Mutations at the interface of an antibody Fv with the UPF0235 protein E6G90_06075

The starting design is an antibody Fv, made of a heavy chain (HC) and a light chain (LC) variable domain, that sits against a helix and the two ends of its target. The target is the UPF0235 protein E6G90_06075 from an Alphaproteobacteria bacterium, or possibly one domain of it. All structures and binding effects described here are computed, and none is measured.

The target sequence is: MPDHPLTLTGDGLRVAVRLAPQAKFDRLLGTAVAADGGRALKVSVTAPARGGRANEALLQLLARAWHLPRRNLSIVAGAASRNKTVRVTGDPGQLIAKLSAEIASLPGL

The starting design is: VH: QVQLVQSGAEVKKPGASVKVSCKVSGYNFTDLVMHWVRQAPGKGLEWMGGFFIEVSTGIYAQKFQGRVTMTEDTSTDTAYMELSSLRSEDTAVYYCATLNLNHFLLRWFGPWGQGTLVTVSS VL: QSVVTQPPSVSAAPGQKVTISCSGSSSTIGGRYVSWYQQLPGTAPKLLIYDNNKRPSGIPDRFSGSKSGTSATLGITGLQTGDEADYYCGTVDSILKEAVFGGGTKLTVL

Structure prediction before any mutation:
């Protein structure tokens, strides 16, 4: 069971995310235990949870934080849930190296 | 029981390169992230970078960017670190240390190799 | 020059207790996990403590770790002459996004 939210795929990565909408800040908060005992990246956004607005705010925040094109990010599971799977397309090696370093610098939960 | 066995000591002149090997046994090699840490004589530990073996990709400490290259050979379960443009201050013991891919890259370092002394002198 | 500092040396007699401190900042220890390593003379470092206070299998419970604010502490009780070694803390520098180690502490057992 990985102690991080990242899964290598043939087209890039999957990232397990726990989203908190209507928060005070748009921010990457750290990692948290997911429902299956794995880890999820905990993220807050100020946007409300309806009309897909929190989901779009999440993807924009991740794209800016990781310096990735917005079009390379999509939600592939859990669109109506706080627990989401985000697909990040690109070279899996470059992505795992980059995102591991970014996430390792966040607080553990 | 995971074992990391490194290549022998080397003596180099300034401006040369060195390539240190680290052979892994007792674990699935492609499940590892191989880290390299050096220690100058009488000094502390210094992280140089980590290499994701499954995807053949390295992340290097900013201090060594441009001078260090990490590679692997999955047919021999061996990781390599090459440091170029050597200077006298690169004299150190170079360690490989590993972390399973199921753990974060920078969190802690479990098994360590025995170390490889590289001496850079004119 | 490490941004994470440790006292250069500590000493105590066999059977006694010693603590070794590891001081950093909010960008290092303050929000990150800390690990501790023992380096016996002439050998590679060995992991003693991970995730602030957890011991790997085979590490006796007389080694303990704790963290408060921007500082971490390794505790060693029941000192033995075989504990004479250099001790390093390790953490993440969140600005550099790199692993960093403290400068090391030489433990002498008198």
């Amino acid at each position: 069971m990985p102690d991080h939210p990242l899964t290598l795929t043939g087209d890039g990565l999957r990232v397990a995310v726990r989203l908190a909408p209507q928060a005070k800040f748009d921010r990457l908060l750290g990692t948290a235990v997911a429902a299956d005992g794995g880890r999820a990246l905990k993220v807050s956004v100020t946007a409300p949870a309806r009309g897909g607005r929190a989901n779009e705010a999440l993807l924009q925040l991740l794209a800016r934080a990781w310096h990735l094109p917005r079009r390379n990010l999509s939600i592939v599971a859990g669109a109506a849930s706080r627990n989401k799977t985000v697909r990040v397309t690109g070279d899996p090696g470059q992505l795992i190296a980059k995102l591991s370093a970014e996430i390792a610098s966040l607080p553990g939960l | 029981q995971v074992q990391l066995v490194q290549s022998g000591a080397e003596v180099k002149k300034p401006g040369a390169s060195v390539k240190v090997s680290c052979k892994v046994s007792g674990y699935n090699f492609t499940d590892l992230v191989m880290h390299w840490v050096r220690q100058a004589p009488g000094k502390g530990l210094e992280w140089m970078g980590g290499f994701f073996i499954e995807v053949s990709t390295g992340i290097y400490a900013q201090k060594f960017q441009g001078r260090v290259t990490m590679t692997e050979d999955t047919s021999t379960d061996t990781a390599y670190m090459e440091l170029s443009s050597l200077r006298s201050e690169d004299t150190a013991v170079y360690y490989c240390a590993t972390l399973n891919l199921n753990h974060f890259l920078l969190r802690w370092f479990g098994p360590w190799g025995q170390g490889t002394l590289v001496t850079v002198s004119s | 020059q490490s941004v994470v500092t440790q006292p250069p040396s500590v000493s105590a007699a066999p059977g006694q207790k010693v603590t070794i401190s590891c001081s950093g900042s909010s960008s290092t220890i303050g929000g990150r996990y800390v690990s501790w390593y023992q380096q016996l003379p002439g050998t590679a470092p060995k992991l003693l403590i991970y995730d602030n206070n957890k011991r790997p299998s085979g590490i006796p419970d007389r080694f303990s770790g704790s963290k408060s604010g921007t500082s971490a502490t390794l505790g060693i009780t029941g000192l033995q002459t075989g504990d004479e070694a250099d001790y390093y803390c390790g953490t993440v520098d969140s600005i550099l996004k790199e692993a960093v180690f403290g400068g090391g502490t030489k433990l002498t057992v008198l």

Residues are numbered sequentially along each chain, without an antibody numbering scheme. Binder positions are marked HC or LC, and unmarked residues belong to the target. CDR-H2 lies against the helical residues Gly93, Ile96 and Ala97 and the strand residue Leu8. CDR-H3 hydrogen bonds to Asp3 and His4 in the target's N-terminal loop and also touches the helix at Ser100, Ile103 and Ala104. The light chain meets Glu102 and Ser105, farther along the helix, and the C-terminal loop beyond them.

In the first round, mutating HC phenylalanine 52 to leucine likely makes the Fv a much looser binder than the starting design. The aromatic ring in CDR-H2 rests against Ile96 and Ala97, whereas the leucine variant cannot be placed reliably on the target. Leucine is also hydrophobic, so the ring's size and flat face probably matter here. The starting design is retained.

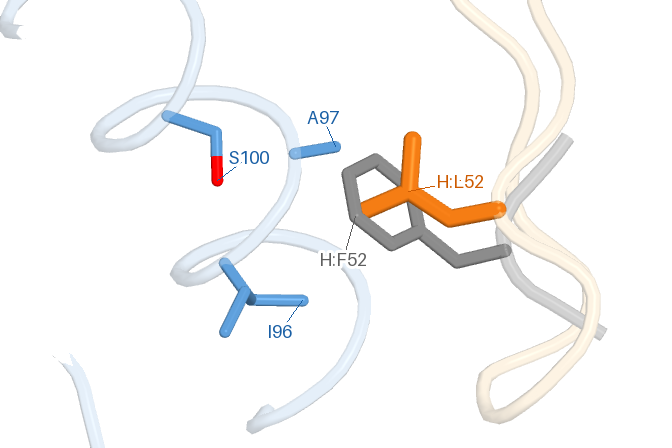
HC phenylalanine 52 to leucine, with the old side chain in gray, the new one in orange and the target's Ile96, Ala97 and Ser100 in blue. In every panel, a dashed line is a polar contact in that particular model; the description keeps to bonds found in a majority of the models.

With HC asparagine 102 mutated to alanine, the Fv may well bind the target much as before. Both residues touch Pro2 and form a main-chain hydrogen bond with the main chain of Asp3, and HC Phe104 adds contacts with Leu6 and Ser100 in the variant. The side-chain amide seems dispensable, as one would expect where the hydrogen bond comes from the backbone. The mutation is not carried forward.

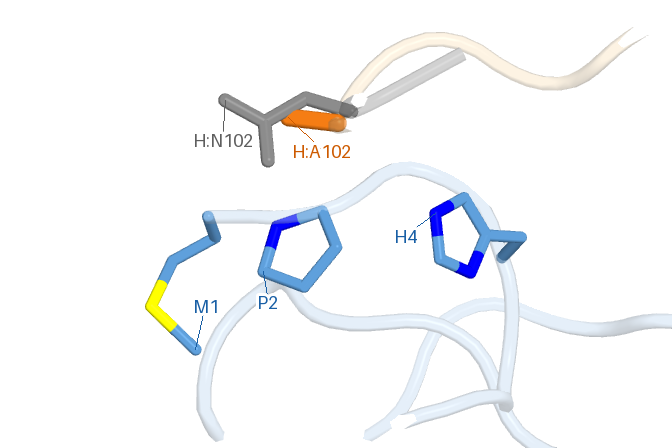
HC asparagine 102 to alanine, beside the target's Met1, Pro2 and His4.

Mutating the next CDR-H3 residue, HC histidine 103, to tyrosine is expected to leave the strength of the complex about the same. The histidine lies against Asp3 and hydrogen bonds to it, while the tyrosine only grazes Asp3, His4 and Ile103. The backbone hydrogen bonds from HC Leu101 to His4 and from HC Phe104 to Asp3 also disappear. The contacts do not explain why these losses cost so little. Histidine stays.

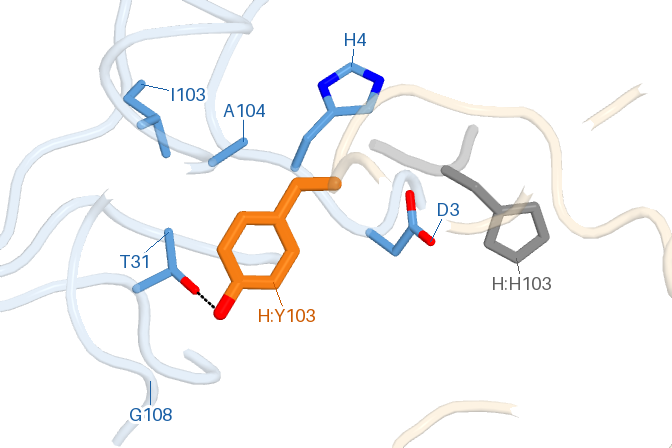
HC histidine 103 to tyrosine, with the old binder overlaid on the new pose, near the target's Asp3, His4, Thr31, Ile103, Ala104 and Gly108.

As for LC serine 94 to leucine, the prediction is far looser binding. This small CDR-L3 residue sits against Ser105 of the target helix, and with leucine in its place no dependable arrangement of the complex emerges. There may be too little room for a bulky, nonpolar group, although no clash can be identified without a trustworthy structure. The starting design remains the best design so far.

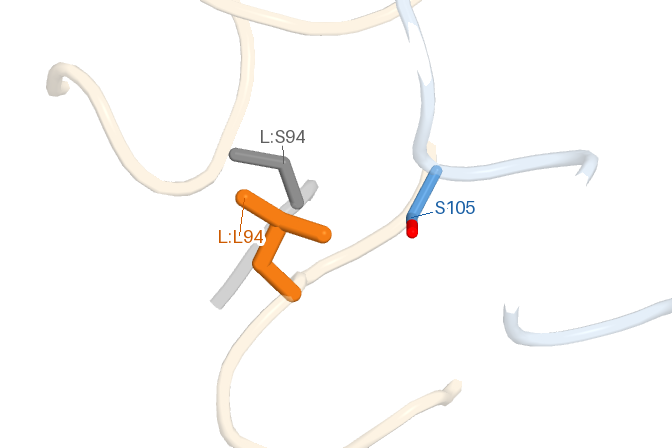
LC serine 94 to leucine, next to the target's Ser105.

The next round evaluates HC leucine 105 to phenylalanine, which improves predicted binding. The leucine, in CDR-H3, touches only Ser100, whereas the ring reaches both Ser100 and Ala101. Elsewhere, HC Phe52 gains Ser100, HC Ile59 loses Ala97, and HC Arg107 is no longer close to the like-charged Arg39. Small side chains leave this stretch of helix open, and a broad ring plausibly covers it better. This variant becomes the best design so far.

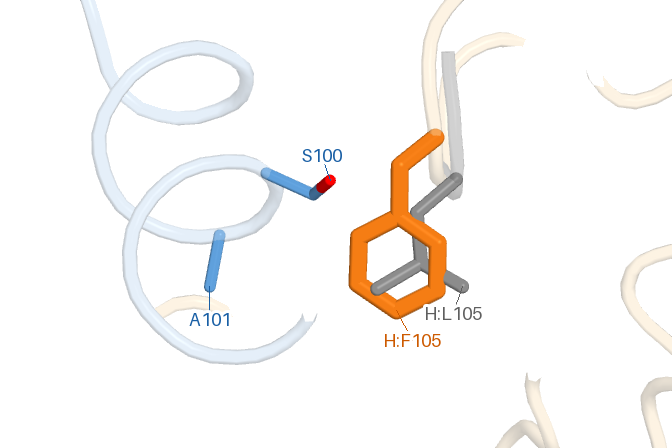
HC leucine 105 to phenylalanine, with the target's Ser100 and Ala101.

Mutating that new HC phenylalanine 105 to isoleucine likely makes the Fv a looser binder than the best design so far. Isoleucine keeps Ser100 but gives up Ala101, and HC Phe52 loses Ser100. HC Ile59 regains Ala97 and LC Lys97 reaches Ser105, evidently without compensating. Both aliphatic residues thus fall short of the ring, which supports the idea that its wider coverage matters. Phenylalanine is kept.

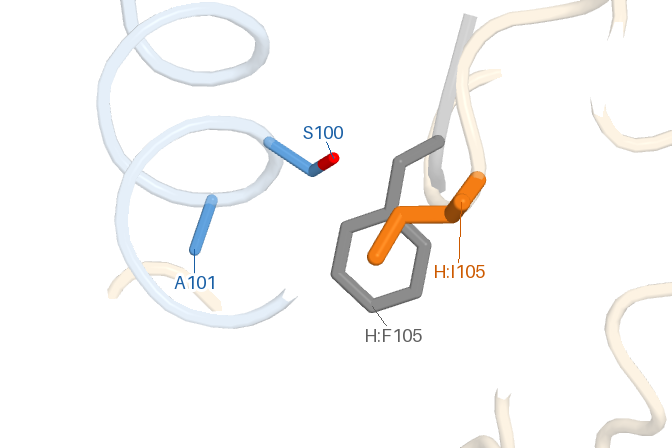
HC phenylalanine 105 to isoleucine, with the target's Ser100 and Ala101.

With HC phenylalanine 104 mutated to leucine, the Fv may well bind the target more avidly. In the best design so far, this CDR-H3 ring touches Asp3, His4, Pro5, Thr31 and Ile103. Leucine instead lies against Ile103 and Ala104, and its backbone hydrogen bonds to Asp3. In addition, HC Phe105 extends to Ala104, HC Ile59 touches Ala97, and HC Arg107 forms a salt bridge with Asp3. The smaller hydrophobic side chain may let the whole loop settle more favorably, even though it touches fewer residues itself. The mutation is carried forward alongside HC Phe105.

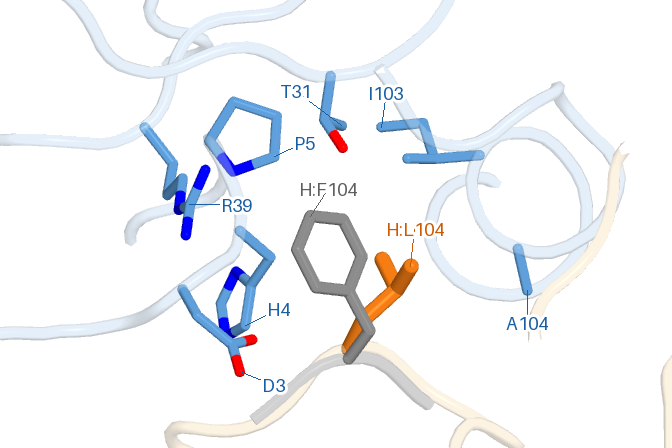
HC phenylalanine 104 to leucine, among the target's Asp3, His4, Pro5, Thr31, Arg39, Ile103 and Ala104.

Mutating HC phenylalanine 52 to proline is expected to weaken the complex greatly. The ring spans Ile96, Ala97 and Ser100, whereas proline meets Leu8 and Gly93 as the Fv shifts on the target. HC Glu54 loses Leu8, and HC Val55 and HC Thr57 lose Gly93. New contacts appear, including a hydrogen bond from HC Thr57 to Asp91, but apparently do not make up for the displacement. Together with the leucine result, this suggests that the ring anchors CDR-H2 on the helix. Phenylalanine stays.

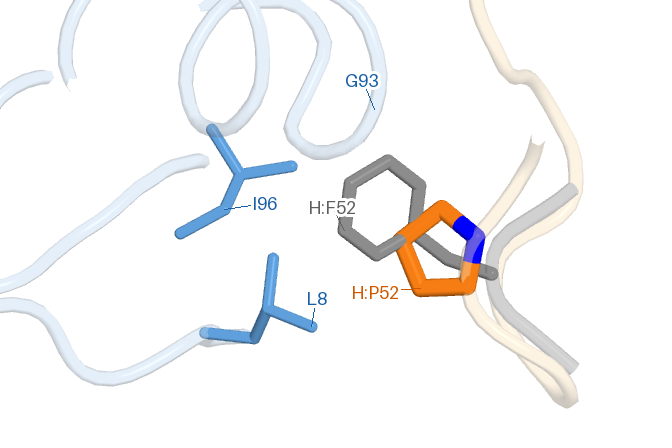
HC phenylalanine 52 to proline, with the old binder overlaid on the new pose, near the target's Leu8, Gly93 and Ile96.

In the case of HC leucine 104 to threonine, the Fv is predicted to bind more loosely. Threonine preserves the backbone hydrogen bond to Asp3 and makes further hydrogen bonds to that residue, including one to its main chain. However, it loses the contacts with Ile103 and Ala104. Added polar bonds, which must compete with water, appear to be a poor exchange for nonpolar contact with the helix. Leucine is retained.

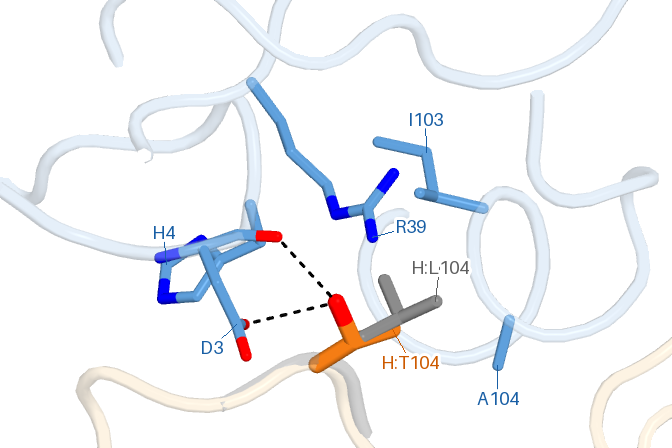
HC leucine 104 to threonine, with the target's Asp3, His4, Arg39, Ile103 and Ala104.

The following round evaluates HC threonine 57 to isoleucine, which hurts predicted binding. In the best design so far, this CDR-H2 threonine touches Gly93 and Gln94. Isoleucine touches Gly93 and Ala97, and HC Phe52 loses Ile96. The larger side chain may disturb the seating of the nearby ring, or the hydroxyl may simply suit the surroundings of the polar Gln94 better. The mutation is dropped.

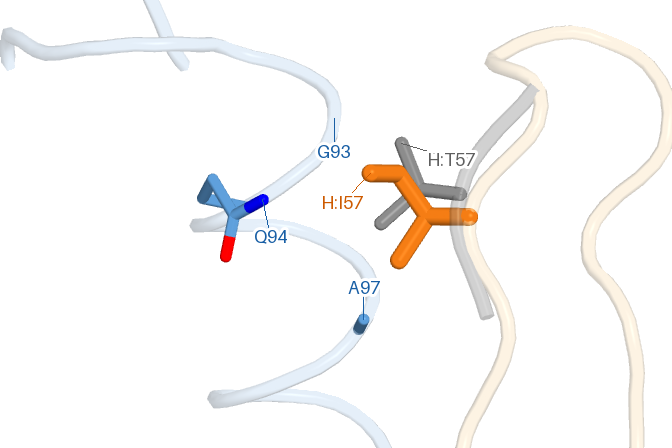
HC threonine 57 to isoleucine, with the target's Gly93, Gln94 and Ala97.

Mutating HC valine 55 to isoleucine likely makes the Fv a far looser binder than the best design so far. The valine, also in CDR-H2, contacts Leu8 and Gly93. Isoleucine keeps both and adds Ile96, while HC Glu54 loses Leu8 and HC Leu104 gains His4. A close fit with no room for an extra carbon is one possibility, but these modest changes do not account for so large an effect. Valine stays.

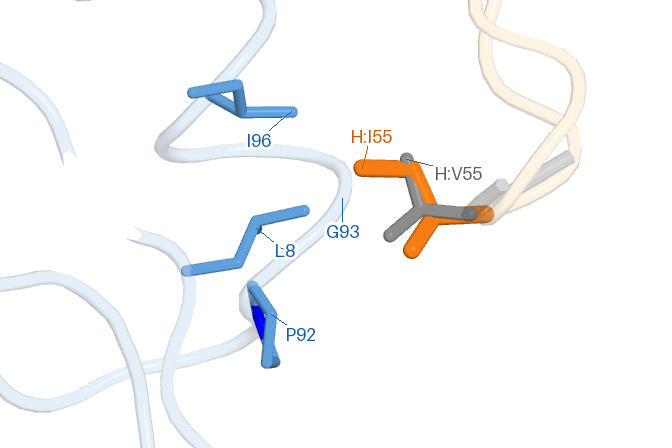
HC valine 55 to isoleucine, with the target's Leu8, Pro92, Gly93 and Ile96.

With HC leucine 101 mutated to arginine, the Fv may well bind the target more avidly. Either residue at this CDR-H3 position hydrogen bonds to His4 through its backbone, and the only new contact is between LC Lys97 and Ala101. The arginine side chain finds no partner on the target, so the contacts leave the gain largely unexplained. An indirect effect on loop shape or charge is conceivable. This variant, which also carries HC Leu104 and HC Phe105, becomes the best design so far.

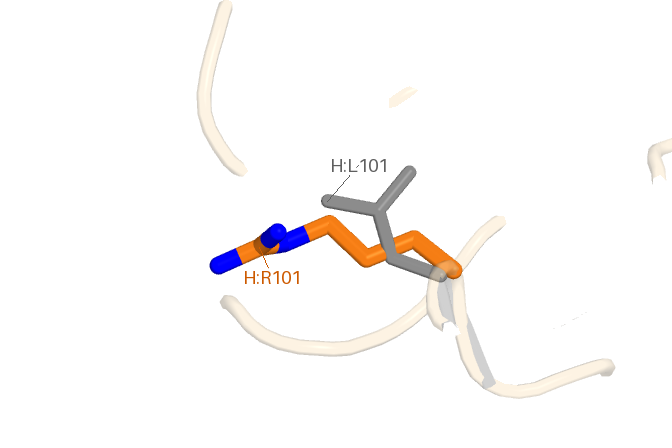
HC leucine 101 to arginine, with no target residue near enough to be drawn.

Mutating HC leucine 104 to lysine is expected to weaken the complex severely. Leucine here touches Ala104 and bonds to Asp3 through its backbone, whereas lysine holds no consistent contact with the target. HC Arg101 and HC Asn102 lose their hydrogen bonds to His4 and Asp3, and HC Phe105 loses Ala104, although LC Arg32 gains contacts with Ser105 and Leu106. A charged group probably cannot settle on this nonpolar patch and so unseats the neighboring residues. Leucine is kept.

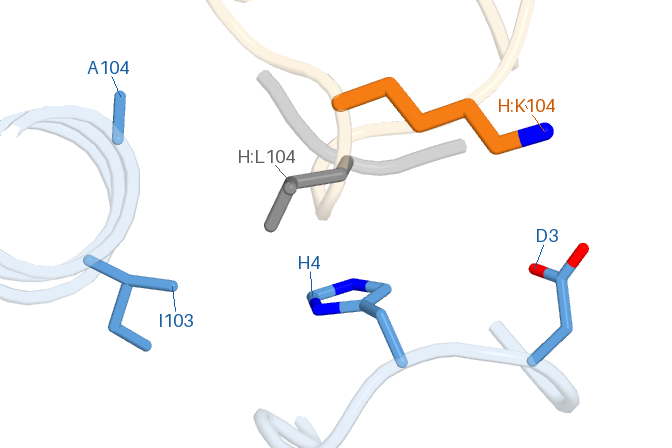
HC leucine 104 to lysine, with the target's Asp3, His4, Ile103 and Ala104.

As for LC tyrosine 33 to histidine, the Fv is predicted to bind about as well as the best design so far. Both rings at this CDR-L1 position rest against Gly108 in the target's C-terminal loop. A glycine offers only backbone, which either flat ring can presumably cover. The mutation is not carried forward.

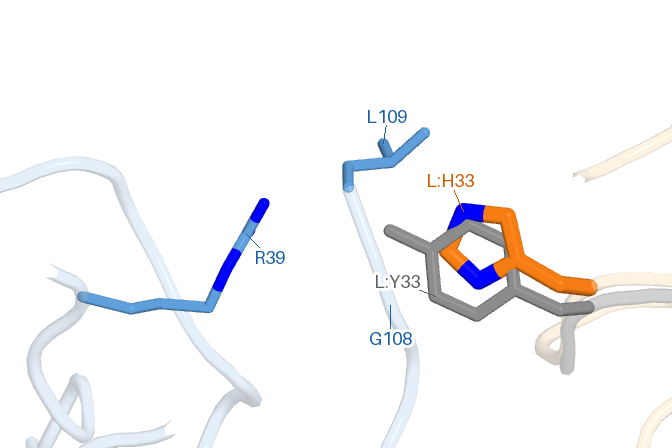
LC tyrosine 33 to histidine, with the target's Arg39, Gly108 and Leu109.

A further round evaluates HC asparagine 102 to leucine, which sharply reduces predicted binding. The contact with Pro2 and the main-chain bond with Asp3 give way to a faint touch on His4. HC Arg101 and HC Leu104 lose their backbone hydrogen bonds, and HC Leu104 also leaves Ala104. Since alanine is tolerated in the earlier round, the missing amide is unlikely to be the cause. More probably, a bulky hydrophobic group prevents the loop from lying along the target's N-terminus. Asparagine stays.

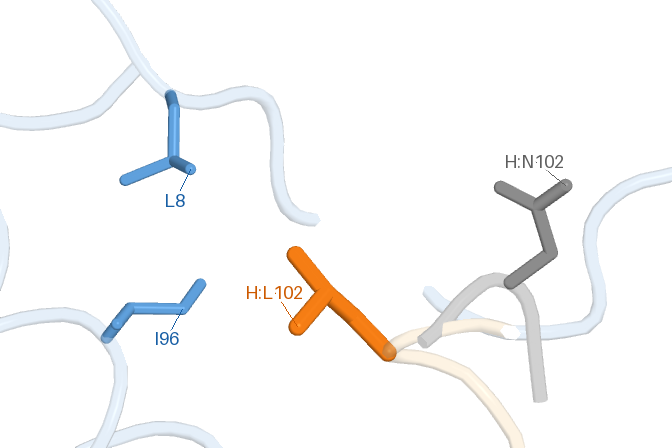
HC asparagine 102 to leucine, with the old binder overlaid on the new pose, near the target's Leu8 and Ile96.

The best design overall carries three mutations, all in CDR-H3: HC leucine 101 to arginine, HC phenylalanine 104 to leucine and HC leucine 105 to phenylalanine. It is predicted to bind far better than the starting design, and its interface is modelled with confidence.

The final design is: VH: QVQLVQSGAEVKKPGASVKVSCKVSGYNFTDLVMHWVRQAPGKGLEWMGGFFIEVSTGIYAQKFQGRVTMTEDTSTDTAYMELSSLRSEDTAVYYCATLNRNHLFLRWFGPWGQGTLVTVSS VL: QSVVTQPPSVSAAPGQKVTISCSGSSSTIGGRYVSWYQQLPGTAPKLLIYDNNKRPSGIPDRFSGSKSGTSATLGITGLQTGDEADYYCGTVDSILKEAVFGGGTKLTVL

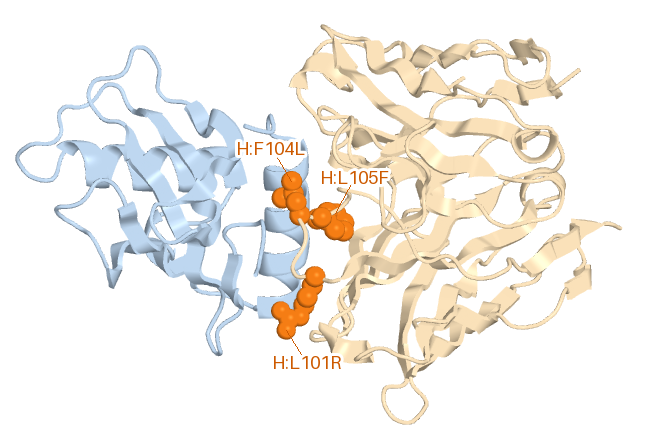
The whole final complex, with the target in pale blue, the binder in pale orange and the side chains that differ from the start as orange spheres.

Against this target, the predictions favor hydrophobic side chains of the appropriate size along the helix. Phenylalanine is preferred at HC 52, over Ile96, Ala97 and Ser100, and at HC 105, over Ser100, Ala101 and Ala104. At HC 104, leucine does better than an aromatic, polar or charged residue. The target's Asp3 and His4 are held largely by the backbone of HC 101, 102 and 104, supported by a salt bridge from HC Arg107 to Asp3. Arginine is favored over leucine at HC 101, for reasons that remain unclear, and HC 102 accepts asparagine or alanine. HC 103 and LC 33 each accept histidine or tyrosine, while the salt bridge from LC Lys97 to Glu102 is present but untested. The predictions argue against removing either phenylalanine ring, placing threonine or lysine at HC 104, and adding hydrophobic bulk at HC Val55, HC Thr57, HC Asn102 or LC Ser94.